# A nanobody against an acidic site on a Tenacibaculum acetyltransferase

This site on a GNAT-family acetyltransferase from Tenacibaculum posed a mixed chemical problem: glutamates lay among aromatic rings and accessible backbone, so a binder had to accommodate charge, hydrophobic surface and hydrogen bonding together. All structures and binding effects here were predicted by computation, not measured in a laboratory.

Target sequence: MGTTIKELTDSKKYFNILSEEWKELITPVWQQHASSSNIYGLFLNNELIGGGILFSKMPPFATQFEKDNATLFEKGYLYLGYVWVRENHRNKGYASNFLTLLKNEHPNQKYWLTIEEENLRYFYEQNGFTVYAESENEYPKEWILTYNG

Starting nanobody: QVQLQESGGGLVQAGGSLTLSCAVSGLTSRRYVVGWFRQAPGKEREFVAAIITEYDIAYYTDSVKGRFTISRDNAKNTVFLQMNSLKPEDTAVYYCAARRFYRRNNLPGYEEFDYWGQGTQVTVSS

Computed backbone of the complex, before any changes:
């Protein structure tokens, strides 16, 4: 099955496939972030099934741990957030496909992201990310992972 | 461990009001979604309202917008559902539920609510 990525200019198209709480969190603040962000949709046979958002500035609702690491933007990293696959397409490798397609679209681009669940660490490590930092005094624990291009 | 106990259900006339309460214990993080679901006889359980605890941001199913308000107390141990302008179709067992909230990355299945109360009956008579 063939998948592709495509930059989406209609943010509502992407937000409508997200979980309700992500949609409710990001929609009211999106205008403040839109000019520094690019949404990439993952398509299977012209159906939007997932994607992610690249941020060139701190994403909304950042923790202090994330803010303390914001110099990564100055080092050429983009923040990769809101990585998502629709429920009926999960556990079929599409999240990894999205990451592969993103890397192919932007050769040599570096990324950073934050996870809050240790099992996601292994997923991202299998996709070329490495642990950059771990929070020490925050609950829940957070990891920042980087992809160095 | 998260534990949930509902109260406040009962019989009310159409157009009336009720407040449901959910006592929440075991929340060790501000990163939970606490919500209300309802199940009418012969129907599937449906989402009513939820609050994202870290941000106090609420959202609602369309049929209750403007009539229901979800909120928390100052101690943040109790979640309330204020139900106004009640209609007979609001008759159901109401369940409090909770799950972890993830800001930016999600695992499959984390959208499902993991913790449930036992339910409280709300009956709206015409």
């Amino acid at each position: 099955m063939g998948t592709t990525i495509k930059e989406l200019t209609d943010s509502k198209k992407y937000f409508n496939i997200l979980s309700e709480e992500w949609k409710e969190l990001i929609t009211p603040v999106w205008q403040q972030h839109a000019s520094s962000s690019n949404i990439y949709g993952l398509f299977l046979n012209n159906e939007l099934i997932g994607g992610g958002i690249l941020f060139s500035k701190m994403p909304p609702f950042a923790t202090q741990f994330e803010k303390d690491n914001a110099t990564l933007f100055e080092k050429g990293y983009l923040y990769l957030g809101y990585v998502w696959v629709r429920e009926n397409h999960r556990n079929k490798g599409y999240a990894s496909n999205f990451l592969t397609l993103l890397k192919n679209e932007h050769p040599n681009q570096k990324y950073w992201l934050t996870i809050e669940e240790e099992n996601l660490r292994y997923f991202y490590e299998q996709n070329g990310f490495t642990v950059y930092a771990e929070s020490e005094n925050e609950y829940p624990k957070e990891w920042i992972l980087t992809y160095n291009g | 461990q998260v534990q949930l106990q509902e109260s406040g259900g009962g019989l009310v006339q159409a157009g009336g009001s009720l407040t449901l309460s959910c006592a929440v214990s075991g929340l060790t993080s501000r990163r939970y979604v606490v919500g209300w679901f309802r199940q009418a006889p012969g129907k599937e359980r449906e989402f009513v309202a939820a609050i994202i605890t870290e941000y106090d941001i609420a959202y609602y199913t369309d049929s209750v917008k403007g009539r229901f308000t979800i909120s928390r107390d100052n101690a943040k141990n109790t979640v309330f559902l204020q139900m106004n302008s009640l209609k007979p179709e609001d008759t159901a067992v109401y369940y409090c539920a909770a799950r972890r909230f993830y800001r930016r990355n999600n695992l499959p299945g984390y959208e499902e609510f993991d913790y449930w109360g036992q339910g409280t009956q709300v009956t709206v008579s015409s």

Numbering ran sequentially along each chain, without an antibody scheme. Each step made substitutions in the baseline, the best nanobody so far.

## The middle of CDR3

Due to Phe101Thr, Arg104Lys and Asn105Lys in step 1, the predicted interaction was undermined, and the baseline stood. Phe101 had covered target Glu21, Trp22 and Leu25, whereas threonine only grazed Glu21. Lys104 kept the salt bridge to target Glu66 but left Pro59, Tyr79 and Tyr82. Lys105 paired with target Glu21, apparently too little to offset the lost packing.

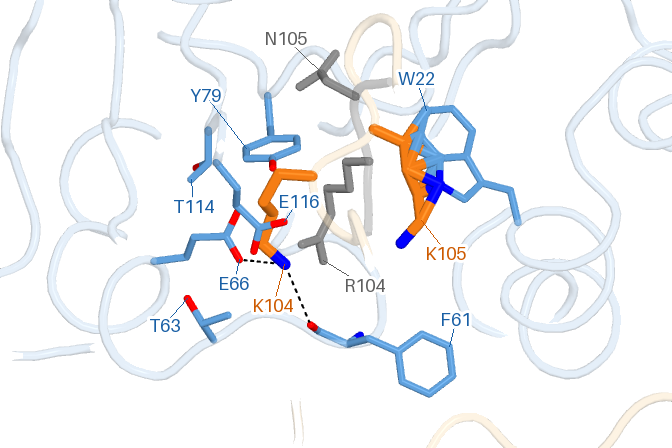
Arg104Lys and Asn105Lys near target Trp22, Glu66 and Tyr79, with old side chains gray, new ones orange and target residues blue. Dashes in these pictures mark polar contacts in a single prediction; a bond that most other predictions lack is treated as absent in the text.

Judged against the baseline, the modelled hold of step 2's Asn105Gln variant was firmer, and the substitution was kept. Asparagine's hydrogen bond to the backbone of target Thr114 gave way to faint contacts with Trp22, Val83 and Glu116, while binder Arg104 shifted toward Thr114 and Glu116. These contacts did not clearly explain the gain.

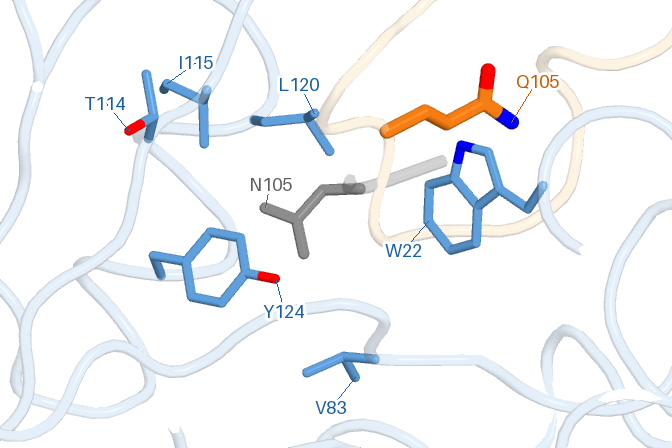
Asn105Gln among target Trp22, Val83, Thr114 and Tyr124.

With Ile52Leu, Ile57Phe and Arg103Phe in step 3, predicted affinity fell sharply, and all were discarded. The isoleucines had rested on target Glu21 and Leu25, and Arg103 had paired with target Glu66 and Glu142. The variant could not be placed reliably on the target, so its contacts offered no explanation.

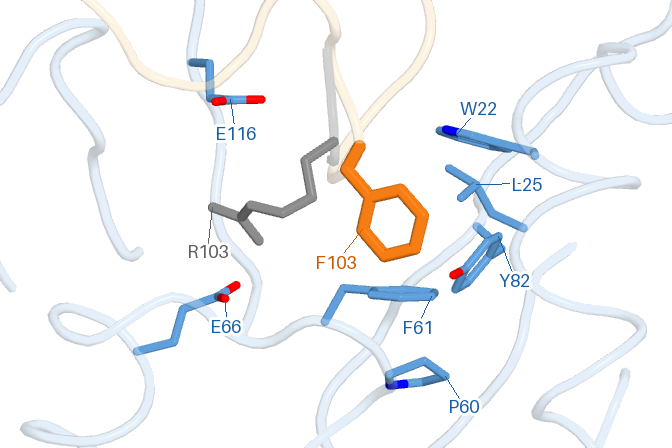
Arg103Phe with target Phe61, Glu66 and Glu116.

Step 4 brought Arg99Lys, Arg104His and Glu111Asp, which together reinforced the computed interaction and entered the baseline. Lys99 and Asp111 preserved salt bridges to target Glu21 and Arg90, respectively, and Asp111 also met Trp84. His104 hydrogen-bonded to target Glu66 in place of arginine's salt bridge and engaged Tyr82 through both packing and backbone. A compact polar ring may have suited this aromatic pocket, though its effect was not isolated.

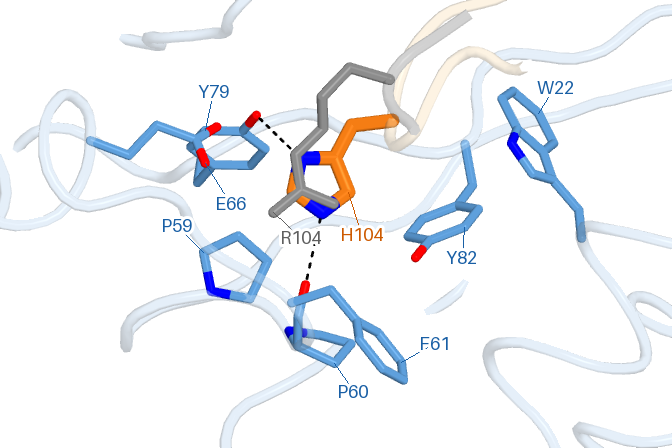
Arg104His among target Pro59, Glu66, Tyr79 and Tyr82.

## Around target Trp22 and Glu116

In step 5, Asn106Glu left the predicted hold neither firmer nor looser than the baseline's and was not adopted. Glutamate lay against target Trp22, as asparagine had, and against Trp84, but put a negative charge near Glu21. Packing and repulsion may have cancelled.

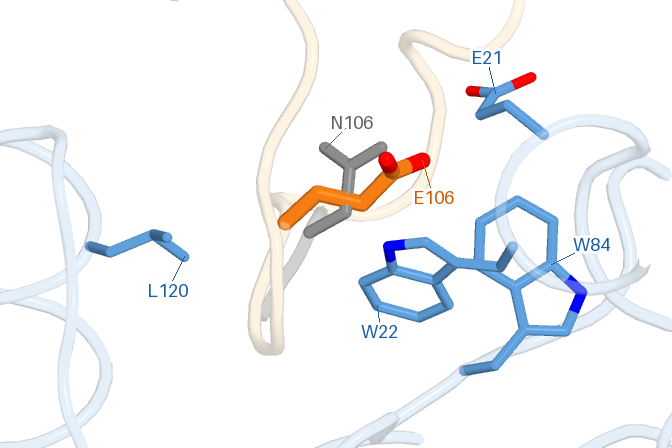
Asn106Glu beside target Glu21, Trp22 and Trp84.

With Arg103Tyr in step 6, modelled affinity fell, so arginine stayed. Tyrosine traded salt bridges to target Glu66, Glu116 and Glu142 for packing along Phe61, Ala62 and Thr63. Binder His104 also lost contact with target Pro60, Tyr79 and Tyr82, so the cost may have come from unsettling this neighbour rather than simply removing charge.

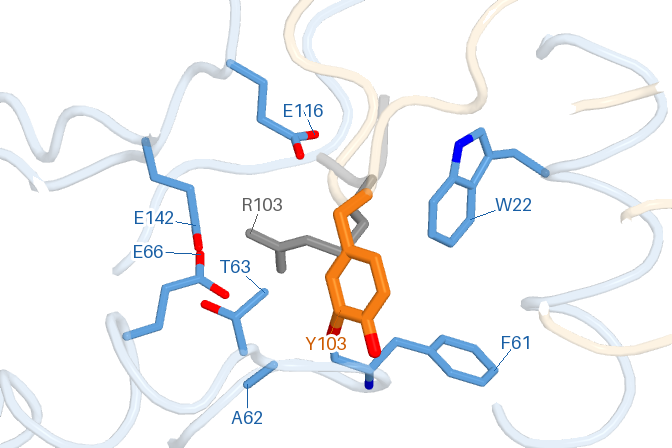
Arg103Tyr near target Phe61, Thr63, Glu66 and Glu116.

Due to Val33Ala, Tyr102Arg and Pro108Tyr in step 7, the predicted interaction was undermined, and none was retained. Ala33 no longer reached target Glu21, and Tyr108 lay on target Asn119 instead of Arg90. Arg102 paired with target Glu117 but gave up tyrosine's packing on Glu116 and Glu117 and approached the positive Arg90. Any of these could have contributed.

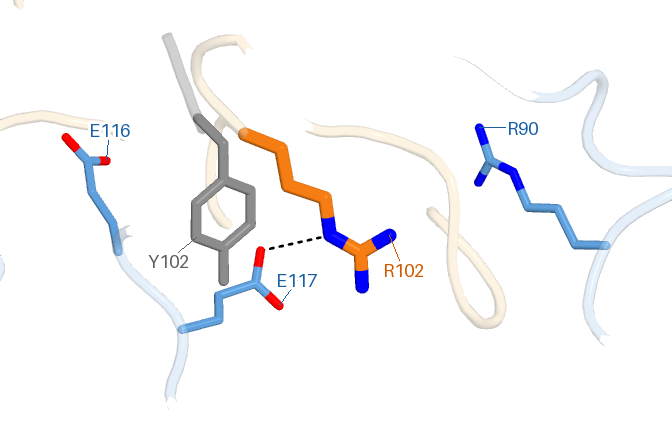
Tyr102Arg with target Arg90, Glu116 and Glu117.

## The CDR2 face and the CDR3 loop

Judged against the baseline, step 8's Tyr59Trp and Leu107Pro variant had a firmer computed hold and replaced it. Trp59 covered the same target helix residues as tyrosine: Glu20, Glu21 and Glu24. Pro107 kept leucine's contact with target Leu120 and exchanged Phe123 for Glu117. Proline restricts the backbone and may have steadied CDR3.

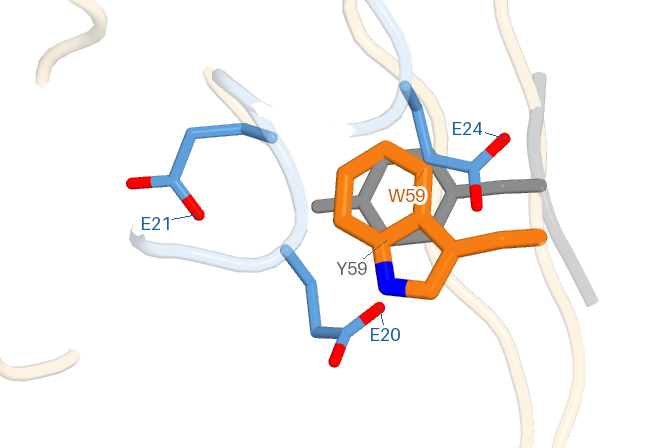
Tyr59Trp against target Glu20, Glu21 and Glu24.

With Tyr102Lys, Arg103Val and Pro107Trp in step 9, predicted affinity dropped steeply, and the baseline remained. Lys102 paired with target Glu117 but stopped packing on Glu116, Val103 lost arginine's salt bridges, and Trp107 reached target Val83, Ala95 and Phe123. Binder His104 lost target Pro59, Pro60 and Tyr79, suggesting a displaced loop.

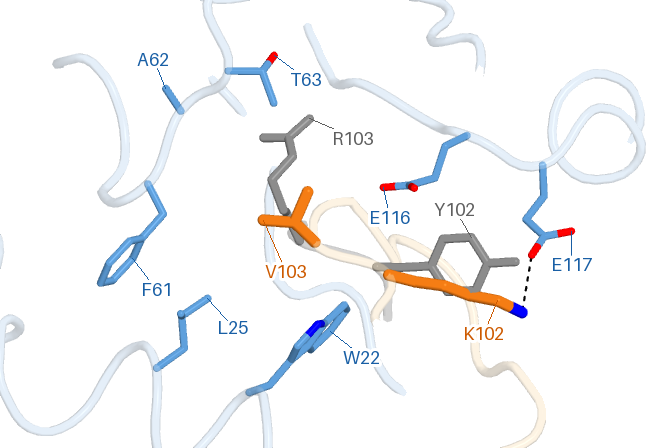
Arg103Val and Tyr102Lys near target Phe61, Glu116 and Glu117.

Due to Ile57Val, Arg103Pro and Asn106Tyr in step 10, the modelled interaction was reinforced, and all were carried forward. Val57 still touched target Glu24 and Leu25, while Tyr106 added packing and a hydrogen bond to target Glu21. Pro103 gave up arginine's salt bridges but kept the backbone bond to target Trp22 and packed on Glu116, which binder Arg100 now paired with. His104 stayed seated, so loop shape plausibly mattered more than charge at binder position 103.

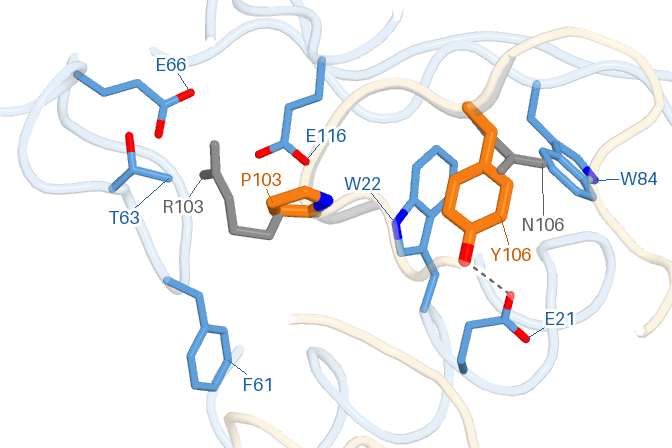
Arg103Pro and Asn106Tyr with target Glu21, Trp22, Trp84 and Glu116.

Step 11 restored starting residues through Lys99Arg, His104Arg and Gln105Asn; the predicted hold was far looser than the baseline's, and the variant was dropped. Arg99 still paired with target Glu21, and Arg104 kept most of histidine's contacts. Gln105 had by then settled against target Val83, Ile115 and Tyr124, hydrogen-bonding to Tyr124 and the Leu80 backbone. The shorter asparagine bonded to target Tyr124 and the Thr114 backbone but lost that packing, a likely contributor given step 2. Binder Arg100 also lost target Glu116.

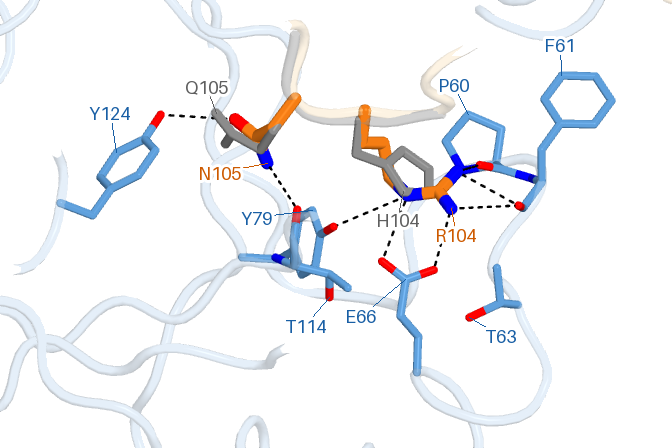
His104Arg and Gln105Asn among target Glu66, Tyr79, Thr114 and Tyr124.

With Tyr102Arg alone in step 12, computed affinity fell sharply, so tyrosine stayed. Arginine kept the backbone bond to target Trp22 and formed a salt bridge with Glu117, but lost the packing across Glu116 and Glu117. A flat ring with a hydrogen-bonding hydroxyl apparently served these glutamates better than an opposite charge, consistent with steps 7 and 9.

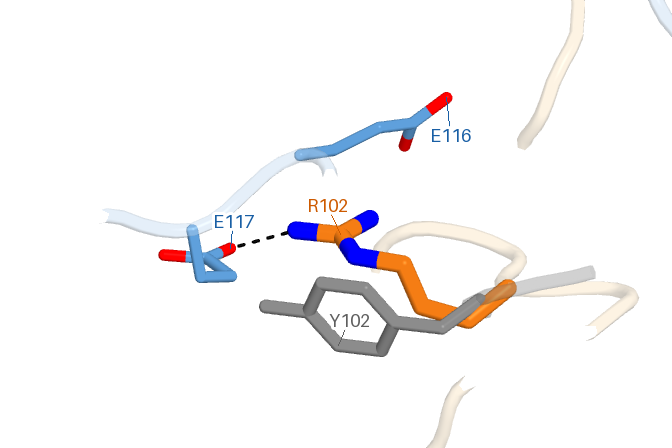
Tyr102Arg beside target Glu116 and Glu117.

## The Glu21 helix and the flanks of the site

Tyr106Ser in step 13 left the predicted interaction undisturbed and was not adopted. Serine kept contact with target Trp22 but lost Glu21 and Trp84. Those contacts therefore seemed dispensable, and Tyr106 was unlikely to have driven the gain in step 10.

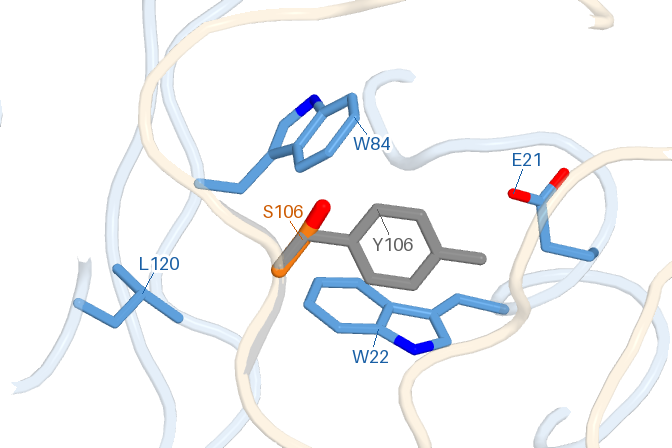
Tyr106Ser near target Glu21, Trp22 and Trp84.

Judged against the baseline, the modelled hold of step 14's Trp59Tyr variant was neither firmer nor looser, and tryptophan remained. Either ring covered target Glu20, Glu21 and Glu24. This pointed indirectly to Leu107Pro as the useful part of step 8.

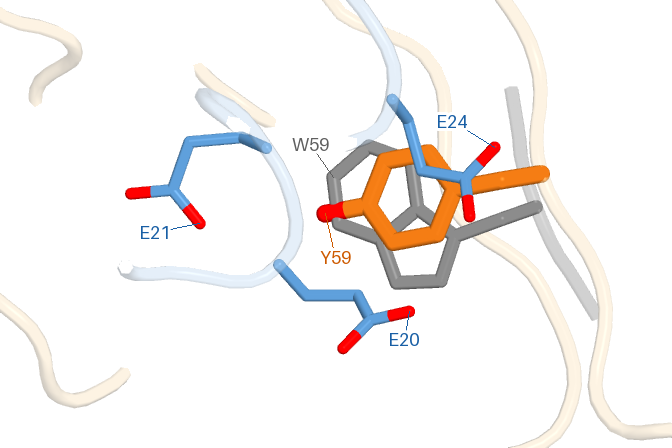
Trp59Tyr against target Glu20, Glu21 and Glu24.

With Val33Leu, Ile52Val and Tyr110Pro in step 15, predicted affinity stayed about where it was, as did the baseline. Leu33 still touched target Glu21, while Val52 lost Glu21 but kept Leu25. Binder residue 110 only brushed the target, at Glu117 before and Glu87 and Arg90 afterwards. These positions appeared to allow some latitude.

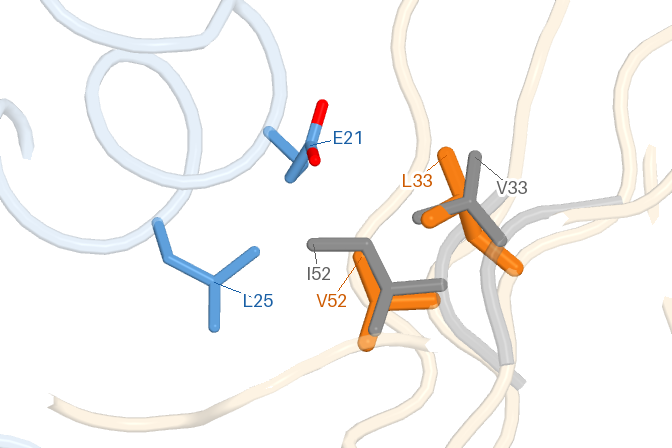
Ile52Val and Val33Leu beside target Glu21 and Leu25.

Due to Arg30Asn, His104Arg and Pro107Tyr in step 16, the computed interaction was undermined, and they were set aside. Asn30 lost arginine's hydrogen bond to the backbone of target Tyr139. Arg104 paired with target Glu66 but no longer packed on Pro59, Tyr79 or Tyr82. Tyr107 added contact with target Leu120 but removed proline's constraint. The causes could not be separated.

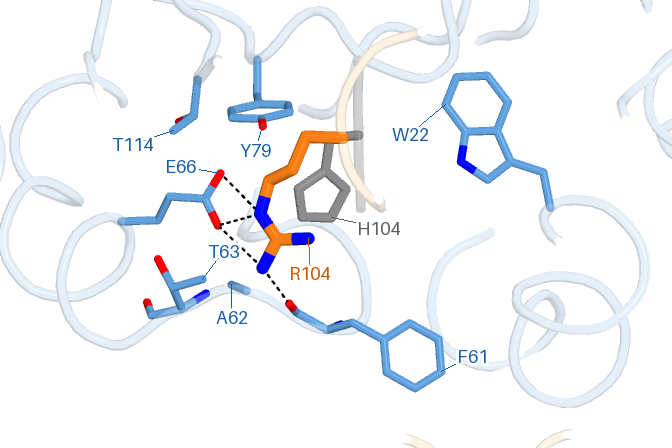
His104Arg near target Phe61, Glu66 and Tyr79.

## What the target wanted from a binder

The best design came from step 10 and was predicted to bind far better than the start, with a confidently modelled interface. It carried Ile57Val, Tyr59Trp, Arg99Lys, Arg103Pro, Arg104His, Asn105Gln, Asn106Tyr, Leu107Pro and Glu111Asp.

Best sequence: QVQLQESGGGLVQAGGSLTLSCAVSGLTSRRYVVGWFRQAPGKEREFVAAIITEYDVAWYTDSVKGRFTISRDNAKNTVFLQMNSLKPEDTAVYYCAAKRFYPHQYPPGYDEFDYWGQGTQVTVSS

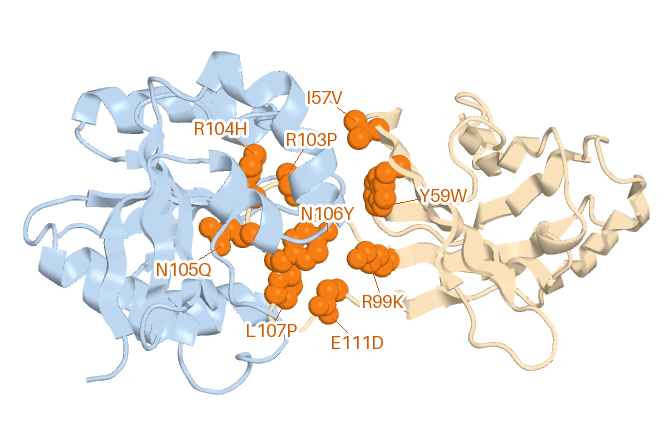
The final complex, with the target pale blue, the nanobody pale orange and side chains that differ from the start as orange spheres.

The predictions favored an interface carried by CDR3. Single substitutions most clearly supported binder Tyr102, a hydrogen-bonding ring across target Glu116 and Glu117, and binder Gln105, an amide long enough to pack among target Val83, Ile115 and Tyr124. Combined substitutions supported a compact polar ring at 104, a hydrophobic ring at 101 and prolines at 103 and 107.

Around this core, the best model paired binder Lys99 with target Glu21, binder Arg31 and Arg100 with target Glu116, and binder Asp111 with target Arg90. CDR2 covered the target's Glu21 helix with aliphatic and aromatic side chains. Binder position 59 accepted either tyrosine or tryptophan, and 106 tolerated varied sizes.

The predictions disfavored a positive side chain at 102, a bulky ring at 103 and changes that unseated His104. Even on this acidic surface, a new salt bridge appeared to be a poor exchange for close packing.